# Mutations in an antibody Fv against a bacterial thiol-disulfide isomerase/thioredoxin

Target, a bacterial thiol-disulfide isomerase/thioredoxin: MKDIKVLGSGCANCKTTLKLIEEVAQARGVAINLEKVDDMAAILGYGVMSTPGVVIDGKVVHAGGVPDRRKVEAWLA

Starting Fv, numbered sequentially along each chain: VH: QVQLVQSGAEVKKPGASVKVSCKAFGYTFTLSYMHWVRQAPGQGLEWVGWIVPYNGKTKYAQKFQGRVTMTRDTSISTAYMELSRLRSDDTAVYYCARGPIDYDDYDNVVWGQGTMVTVSS VL: DIQMTQSPSSVSASVGDRVTIACRASQDIYDALNWYQQRPGKAPQLLIYAADNLHSGVPSRFSGSGSGTDFTLTINSLQPEDFATYYCQQGYGQISTFGGGTKLEIK

Here is the predicted structure of the unmutated complex.
Amino acid sequence: MKDIKVLGSGCANCKTTLKLIEEVAQARGVAINLEKVDDMAAILGYGVMSTPGVVIDGKVVHAGGVPDRRKVEAWLA
Amino acid sequence: QVQLVQSGAEVKKPGASVKVSCKAFGYTFTLSYMHWVRQAPGQGLEWVGWIVPYNGKTKYAQKFQGRVTMTRDTSISTAYMELSRLRSDDTAVYYCARGPIDYDDYDNVVWGQGTMVTVSS
Amino acid sequence: DIQMTQSPSSVSASVGDRVTIACRASQDIYDALNWYQQRPGKAPQLLIYAADNLHSGVPSRFSGSGSGTDFTLTINSLQPEDFATYYCQQGYGQISTFGGGTKLEIK
Repeated sequence: MKDIKVLGSGCANCKTTLKLIEEVAQARGVAINLEKVDDMAAILGYGVMSTPGVVIDGKVVHAGGVPDRRKVEAWLA
Repeated sequence: QVQLVQSGAEVKKPGASVKVSCKAFGYTFTLSYMHWVRQAPGQGLEWVGWIVPYNGKTKYAQKFQGRVTMTRDTSISTAYMELSRLRSDDTAVYYCARGPIDYDDYDNVVWGQGTMVTVSS
Repeated sequence: DIQMTQSPSSVSASVGDRVTIACRASQDIYDALNWYQQRPGKAPQLLIYAADNLHSGVPSRFSGSGSGTDFTLTINSLQPEDFATYYCQQGYGQISTFGGGTKLEIK
């Protein structure tokens, strides 16, 4: 089960990113633990300059804009 | 009012080091990025790196790896950039800038007034 | 590092003109692209963030567009205060870079 964090406070792109990750995980039958991180100190701890950031099992894999579906599919392969 | 106030101009010889300070006012110093950007006379902007004042984490542009050190003192809300082994092409205005972490934070982007560093023999 | 190519390097225009400035990234940066205005002797000021979002207080004659690798800043109906140098900046990931700048001069 992958631990996935979406970094960013309440923005439309952050919400879209969360929804996309959930949709791809469900479509592929992959179990995930999906968490929204909106605490500023926690976000700064990951060192991303643009949100939404995406962290998978402790690694930053995306930092800025809504990831495309193919990128999310690759993360959940 | 959000403001960044930088230390004064410096004149250095090649091979020396310079340490520029940036004091923050009007916001929570620890809850943002502090970026450093330089501009040589008549030239464009060049990103040097950032520091996270909360924990001291840094990231530097590859060009400056090994020559730049960014630090901070949270007790006085001050960030520092030190550049070593100076050469004449390091002559530039050095800016600090508060960097946002989220879309809601962009309204508080602010730049310091700049610090001229001149490197000449 | 991600390279940012900005064009043109300079443009001469008149008050009332429409000007476009282009910025291209060496790799996909999604929407992590900001635009800055810098007047002579002043620090840069943010105009546009995340490709197309107008910073607070910026006149509506400024607009940004693009995503991925190709981005455009547009200034409609130029005003005297718009003659300045414009920079793009990518902020994708943990490393930032600026474009080379575009100097907008009065004709």

All structures and binding outcomes here were predicted by a model, not measured.

## Design 1: heavy-chain V52N

Heavy-chain V52N raised predicted affinity over the starting design and was kept. In CDR-H2, valine had rested against target L44, whereas asparagine hydrogen-bonded to that residue's backbone. Heavy-chain Y33 gained bonds to the backbone of target L44 and G47, and heavy-chain L31 reached target M40. These additions probably outweighed the hydrogen bonds lost by heavy-chain K57 and Y103.

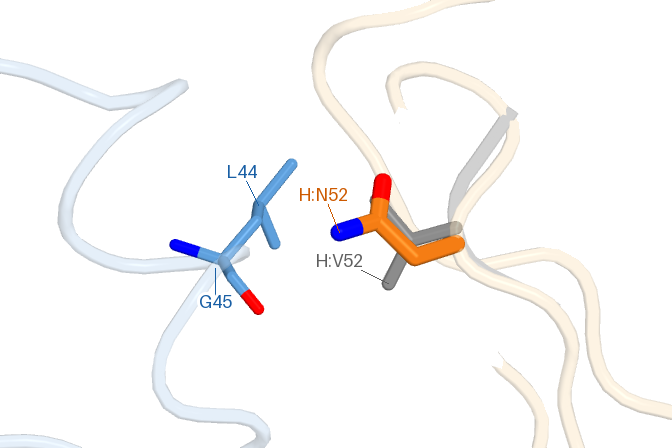
Heavy-chain V52N is shown with the old side chain in gray, the new one in orange, and target L44 and G45 in blue. Dashes in these pictures mark polar contacts in a single prediction; a bond that most other predictions lack is treated as absent in the text.

## Design 2: heavy-chain S32Q/W50Y

Heavy-chain S32Q/W50Y underperformed the best design so far in silico and was dropped. Position 32 only grazed target L44 before and after. In CDR-H2, Y50 preserved tryptophan's contacts with target G47 and M49 and added a bond to the G47 backbone. However, heavy-chain L31, Y54 and D102 lost interactions with target M40, A41 and T51, respectively, which may have cost more than the new bond supplied.

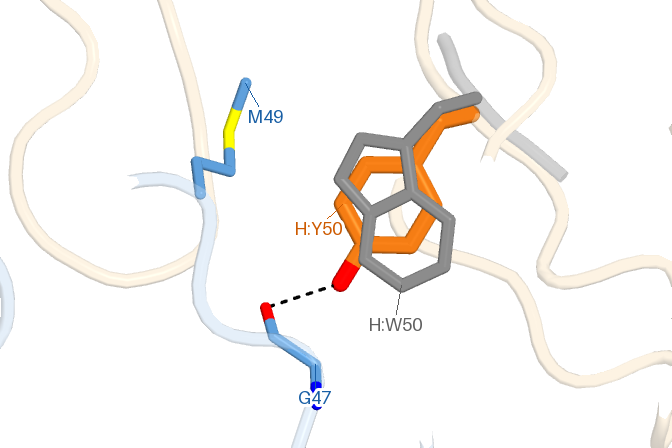
Heavy-chain W50Y is shown with target G47 and M49.

## Design 3: heavy-chain I101F, light-chain H55Q

With heavy-chain I101F and light-chain H55Q, predicted affinity fell, and neither was kept. In CDR-H3, I101 had nestled among target M40, I43, M49 and T51 while its backbone hydrogen-bonded to T51. Phenylalanine merely brushed target V48 and M49, suggesting that the ring fitted poorly. Light-chain position 55 made no lasting target contact in either form.

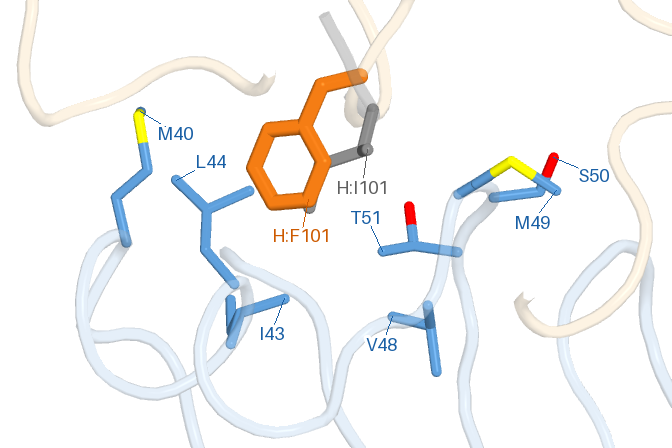
Heavy-chain I101F appears beside target M40, I43, V48, M49 and T51.

## Design 4: heavy-chain S32V, light-chain G93I

Heavy-chain S32V with light-chain G93I lowered predicted affinity sharply, and the pair was discarded. In CDR-L3, G93 had formed backbone-to-backbone bonds with target M49 and A63. Isoleucine lay against target V60, H62 and A63 but lost the A63 bond, and heavy-chain I101 lost part of its hold on target I43 and T51. The added bulk may have disturbed a close backbone fit, although heavy-chain S32V, still at the edge of target L44, was not tested alone.

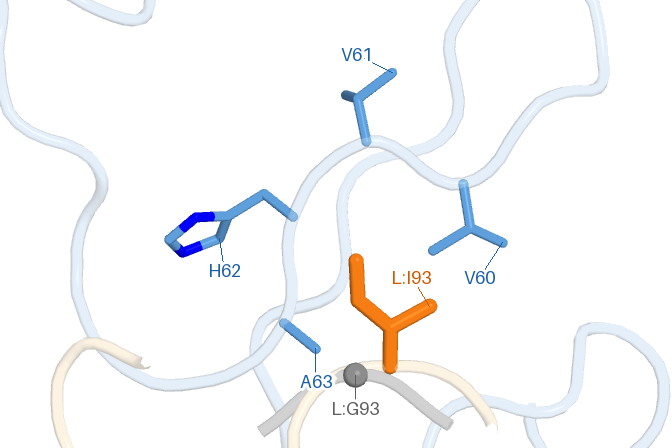
Light-chain G93I is shown with target V60, V61, H62 and A63.

## Design 5: heavy-chain L31K/N52V

Heavy-chain L31K/N52V underperformed by a wide margin in silico and was set aside. In CDR-H1, L31 had covered target M40 and A41, while lysine only skimmed M40. Restoring V52 traded the bond to the target L44 backbone for nonpolar contact, and heavy-chain Y33 lost the bonds gained in design 1. Both the reversal and a charge beside a nonpolar patch plausibly contributed.

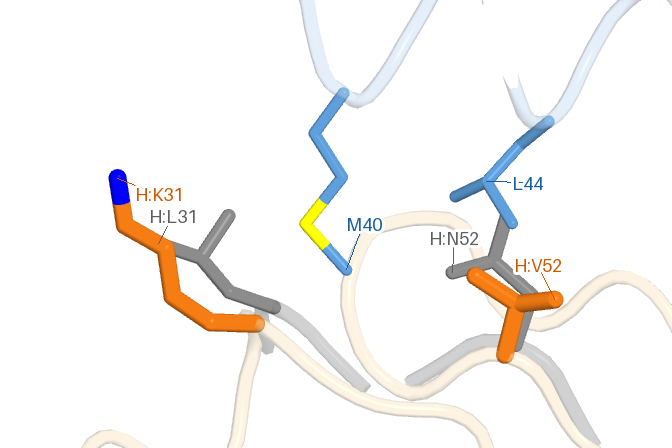
Heavy-chain L31K/N52V is shown near target M40 and L44, with the old binder laid onto the new pose.

## Design 6: heavy-chain I101L

Predicted affinity fell with heavy-chain I101L, so isoleucine stayed. Leucine touched a broader stretch of the target, adding L44, V48 and S50, and heavy-chain Y103 regained a bond to target N13. Yet the backbone at position 101 no longer hydrogen-bonded to target T51. Isoleucine branches close to the backbone, which may have held the loop in a shape suited to that bonding.

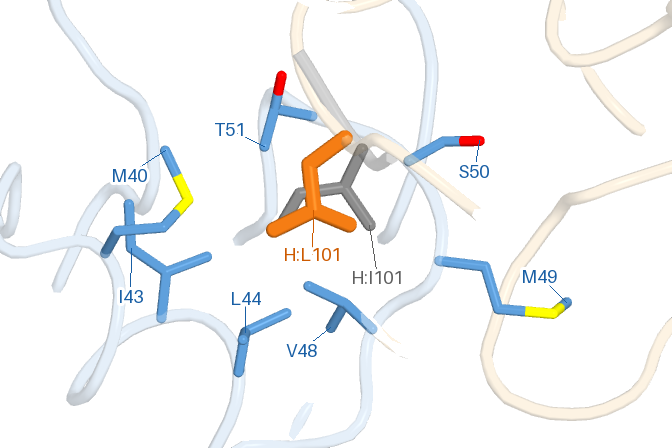
Heavy-chain I101L appears among target M40, I43, L44 and V48 through T51.

## Design 7: heavy-chain D102S, light-chain A32V

Heavy-chain D102S with light-chain A32V outperformed the best design so far in silico, and both were carried forward. Serine in CDR-H3 gave up aspartate's hydrogen bonds to target S9 and T51, and light-chain G91 lost its bond to target S50. In CDR-L1, A32 had hardly reached target S50, whereas valine settled against target G64. Better packing, or no longer having to strip water from a charged group, could explain the gain, but the mutations were not separated.

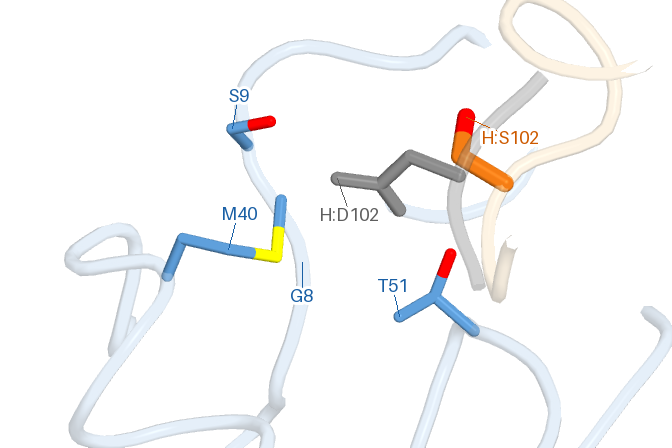
Heavy-chain D102S is shown with target G8, S9, M40 and T51.

## Design 8: heavy-chain L31Y/W50K

Heavy-chain L31Y/W50K caused a large fall in predicted affinity and was rejected. L31 had contacted target M40 and A41, and W50 had lain over target G47 and M49. The mutant could not be placed reliably on the target, so its contacts were unknown. Replacing a broad aromatic surface with a charge next to methionine was one plausible cause.

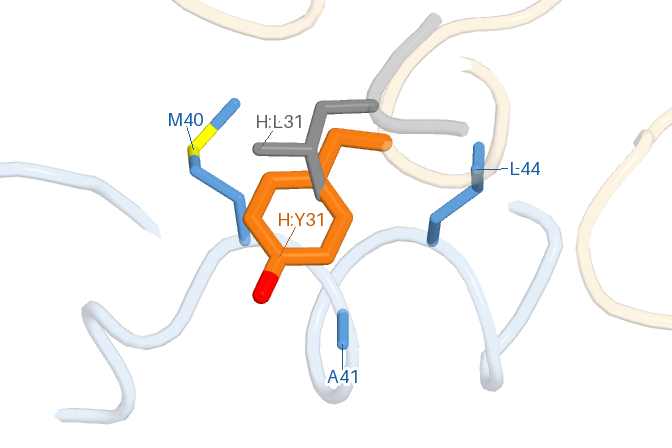
Heavy-chain L31Y appears with target M40, A41 and L44.

## Design 9: heavy-chain L31N/Y33L

Heavy-chain L31N/Y33L underperformed in silico and was not retained. In CDR-H1, asparagine made only glancing contact where leucine had covered target M40 and A41. Y33 had both lain against target L44, G47 and V48 and hydrogen-bonded to their backbone, while L33 offered only nonpolar contact with target L44 and M49. A gained contact between heavy-chain H35 and target M49 apparently did not compensate.

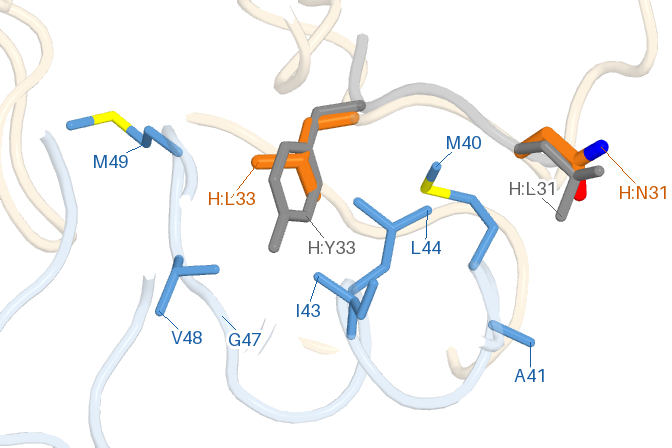
Heavy-chain L31N/Y33L is shown with target M40, A41, L44 and G47 through M49.

## Design 10: heavy-chain N52V/I101Y

Predicted affinity dropped steeply with heavy-chain N52V/I101Y, and the pair was dropped. By this stage N52 only brushed target L44 and G45, while I101 sat among target M40, I43, L44, M49 and T51. No dependable binding arrangement emerged for the mutant. A poorly tolerated ring at position 101 would agree with design 3, though the return to V52 may also have mattered.

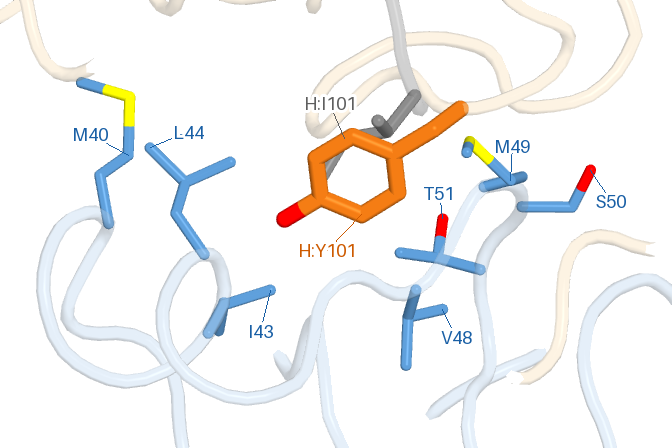
Heavy-chain I101Y appears beside target M40, I43, L44, M49 and T51.

## Design 11: heavy-chain Y33L

On its own, heavy-chain Y33L lowered predicted affinity, so tyrosine remained. Leucine again met target L44 and M49 but could not reproduce the bonds to the backbone of target L44, G47 and V48. Heavy-chain H35 gained contact with target M49, and light-chain Y30 with target V66. The isolated mutation suggested that this stretch of exposed backbone favored a hydroxyl-bearing ring over a purely nonpolar side chain.

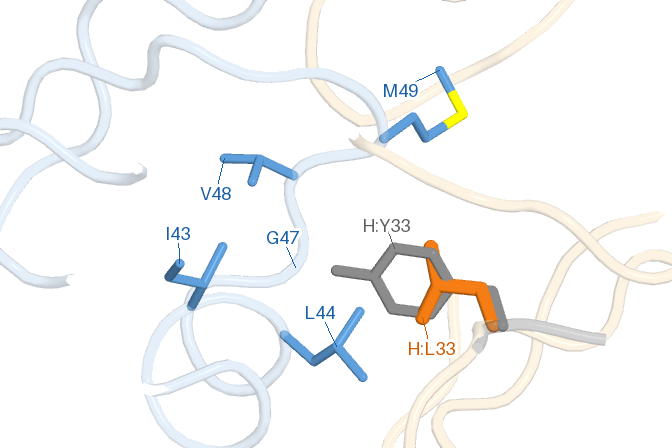
Heavy-chain Y33L is shown with target I43, L44, G47, V48 and M49.

## Design 12: light-chain D31N

Light-chain D31N greatly underperformed the best design so far in silico and was discarded. Aspartate and asparagine at this CDR-L1 position both made only marginal contact with target G65, so the contacts did not explain the result. The mutation removed a negative charge with little change in shape, leaving a longer-range electrostatic effect as one possibility.

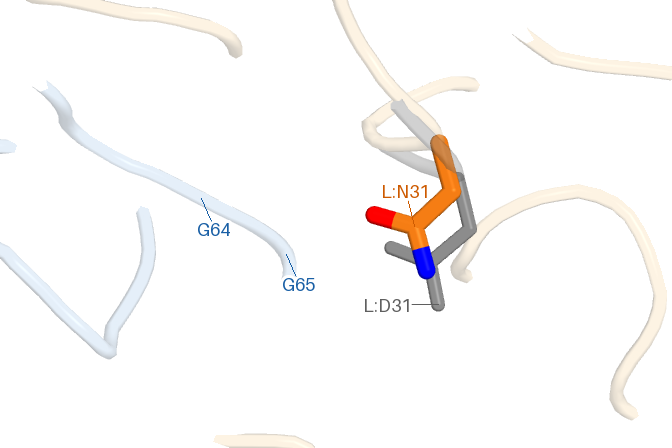
Light-chain D31N appears next to target G64 and G65.

## Design 13: heavy-chain Y33L/P100G

Heavy-chain Y33L/P100G sent predicted affinity far lower and was not kept. L33 touched target L44 and G47 without tyrosine's hydrogen bonds. In CDR-H3, G100 formed a backbone bond with target M49, which proline had only grazed. The binder shifted, and light-chain D31 gained a salt bridge to target K71, but heavy-chain W50 and I101 lost target M49 and heavy-chain L31 lost target A41. Removing proline's rigidity may have compounded the cost of Y33L.

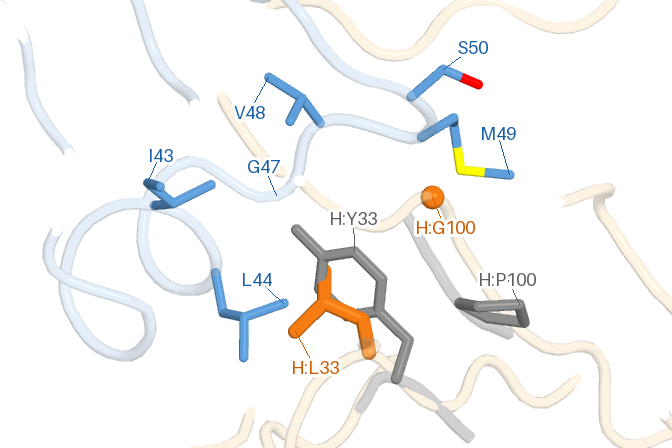
Heavy-chain Y33L/P100G is shown with target I43, L44 and G47 through S50.

## Design 14: heavy-chain I101Y/Y103E

In silico, heavy-chain I101Y/Y103E underperformed severely and was rejected. I101 had filled the nonpolar patch around target M40 and I43, whereas Y103 had scarcely met target N13. The new complex was too uncertain to assign contacts. The same had happened with I101Y in design 10, which pointed toward that mutation without isolating it.

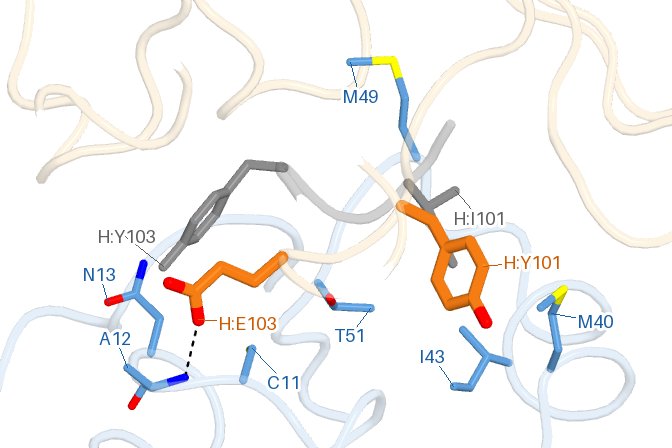
Heavy-chain I101Y/Y103E appears with target C11, N13, M40, I43, M49 and T51.

## Design 15: heavy-chain G99F, light-chain Y30N

Predicted affinity rose with heavy-chain G99F and light-chain Y30N, and both were kept. In CDR-L1, Y30 had leaned on target H62 and P67. Asparagine instead lay against target G65 and hydrogen-bonded to the backbone of G64 and V66, which plausibly suited this glycine-rich loop. Light-chain D28 also no longer sat near the like-charged target D68, though light-chain Q94 lost a bond to target G47. Heavy-chain position 99 had no persistent target contact before or after, but an indirect contribution could not be excluded.

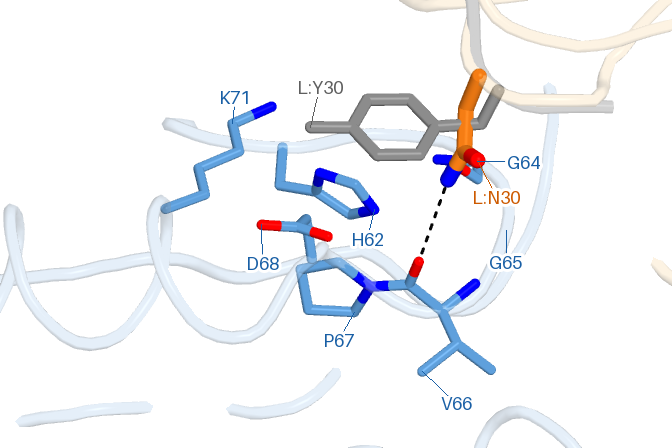
Light-chain Y30N is shown with target H62, G64 through D68, and K71.

## Design 16: light-chain G91S

Light-chain G91S left predicted affinity essentially unchanged and was not adopted. In CDR-L3, glycine had lightly touched target M49, S50 and A63. Serine made firmer contact with M49 and bonded to S50 through its own backbone, but these additions brought no clear modelled benefit.

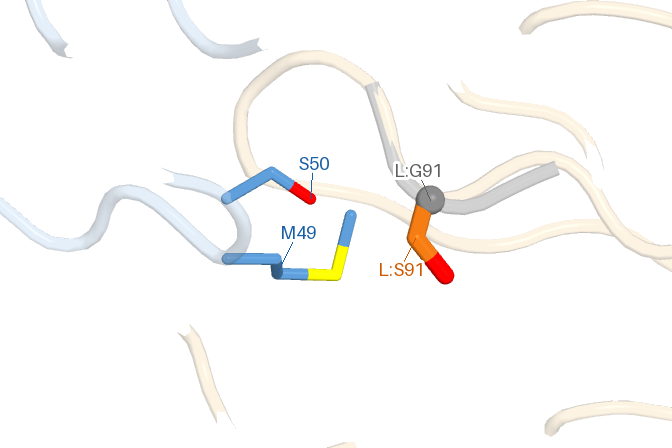
Light-chain G91S appears beside target M49 and S50.

## The final design and what the predictions favor

Design 15 was the best overall and far outperformed the starting design in silico, with a confidently predicted interface. It carried heavy-chain V52N/G99F/D102S and light-chain Y30N/A32V.

Final sequence: VH: QVQLVQSGAEVKKPGASVKVSCKAFGYTFTLSYMHWVRQAPGQGLEWVGWINPYNGKTKYAQKFQGRVTMTRDTSISTAYMELSRLRSDDTAVYYCARFPISYDDYDNVVWGQGTMVTVSS VL: DIQMTQSPSSVSASVGDRVTIACRASQDINDVLNWYQQRPGKAPQLLIYAADNLHSGVPSRFSGSGSGTDFTLTINSLQPEDFATYYCQQGYGQISTFGGGTKLEIK

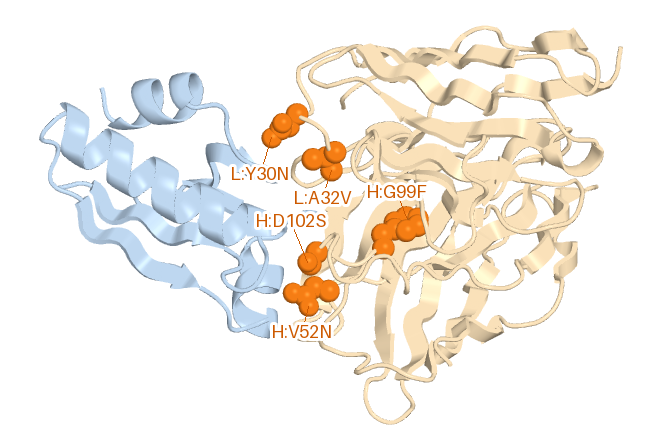
The final complex is shown with the target in pale blue, the binder in pale orange, and side chains that differ from the start as orange spheres.

The predictions favor nonpolar cover for target M40, A41, I43, L44 and M49, combined with hydrogen bonds to exposed target backbone. On the heavy chain, that means isoleucine at 101 with its backbone bonded to target T51, tyrosine at 33, and asparagine over valine at 52. Paired mutations also support leucine at 31 and tryptophan at 50.

On the light chain, they favor aspartate at 31 and probably glycine at 93, which pairs with the backbone of target M49 and A63, flanked by the untested Y92 and Q94. A small polar residue at 30 and valine at 32 appear to suit the target's G64 to V66 loop, although each arrived with a heavy-chain mutation.

The predictions argue against leucine at heavy-chain 33 or 101 and neutral asparagine at light-chain 31. Less directly, they disfavor rings at heavy-chain 101, lysine at heavy-chain 31 or 50, glycine at heavy-chain 100 and bulk at light-chain 93. Extra nonpolar contact generally did not make up for lost backbone hydrogen bonds at the center of the site.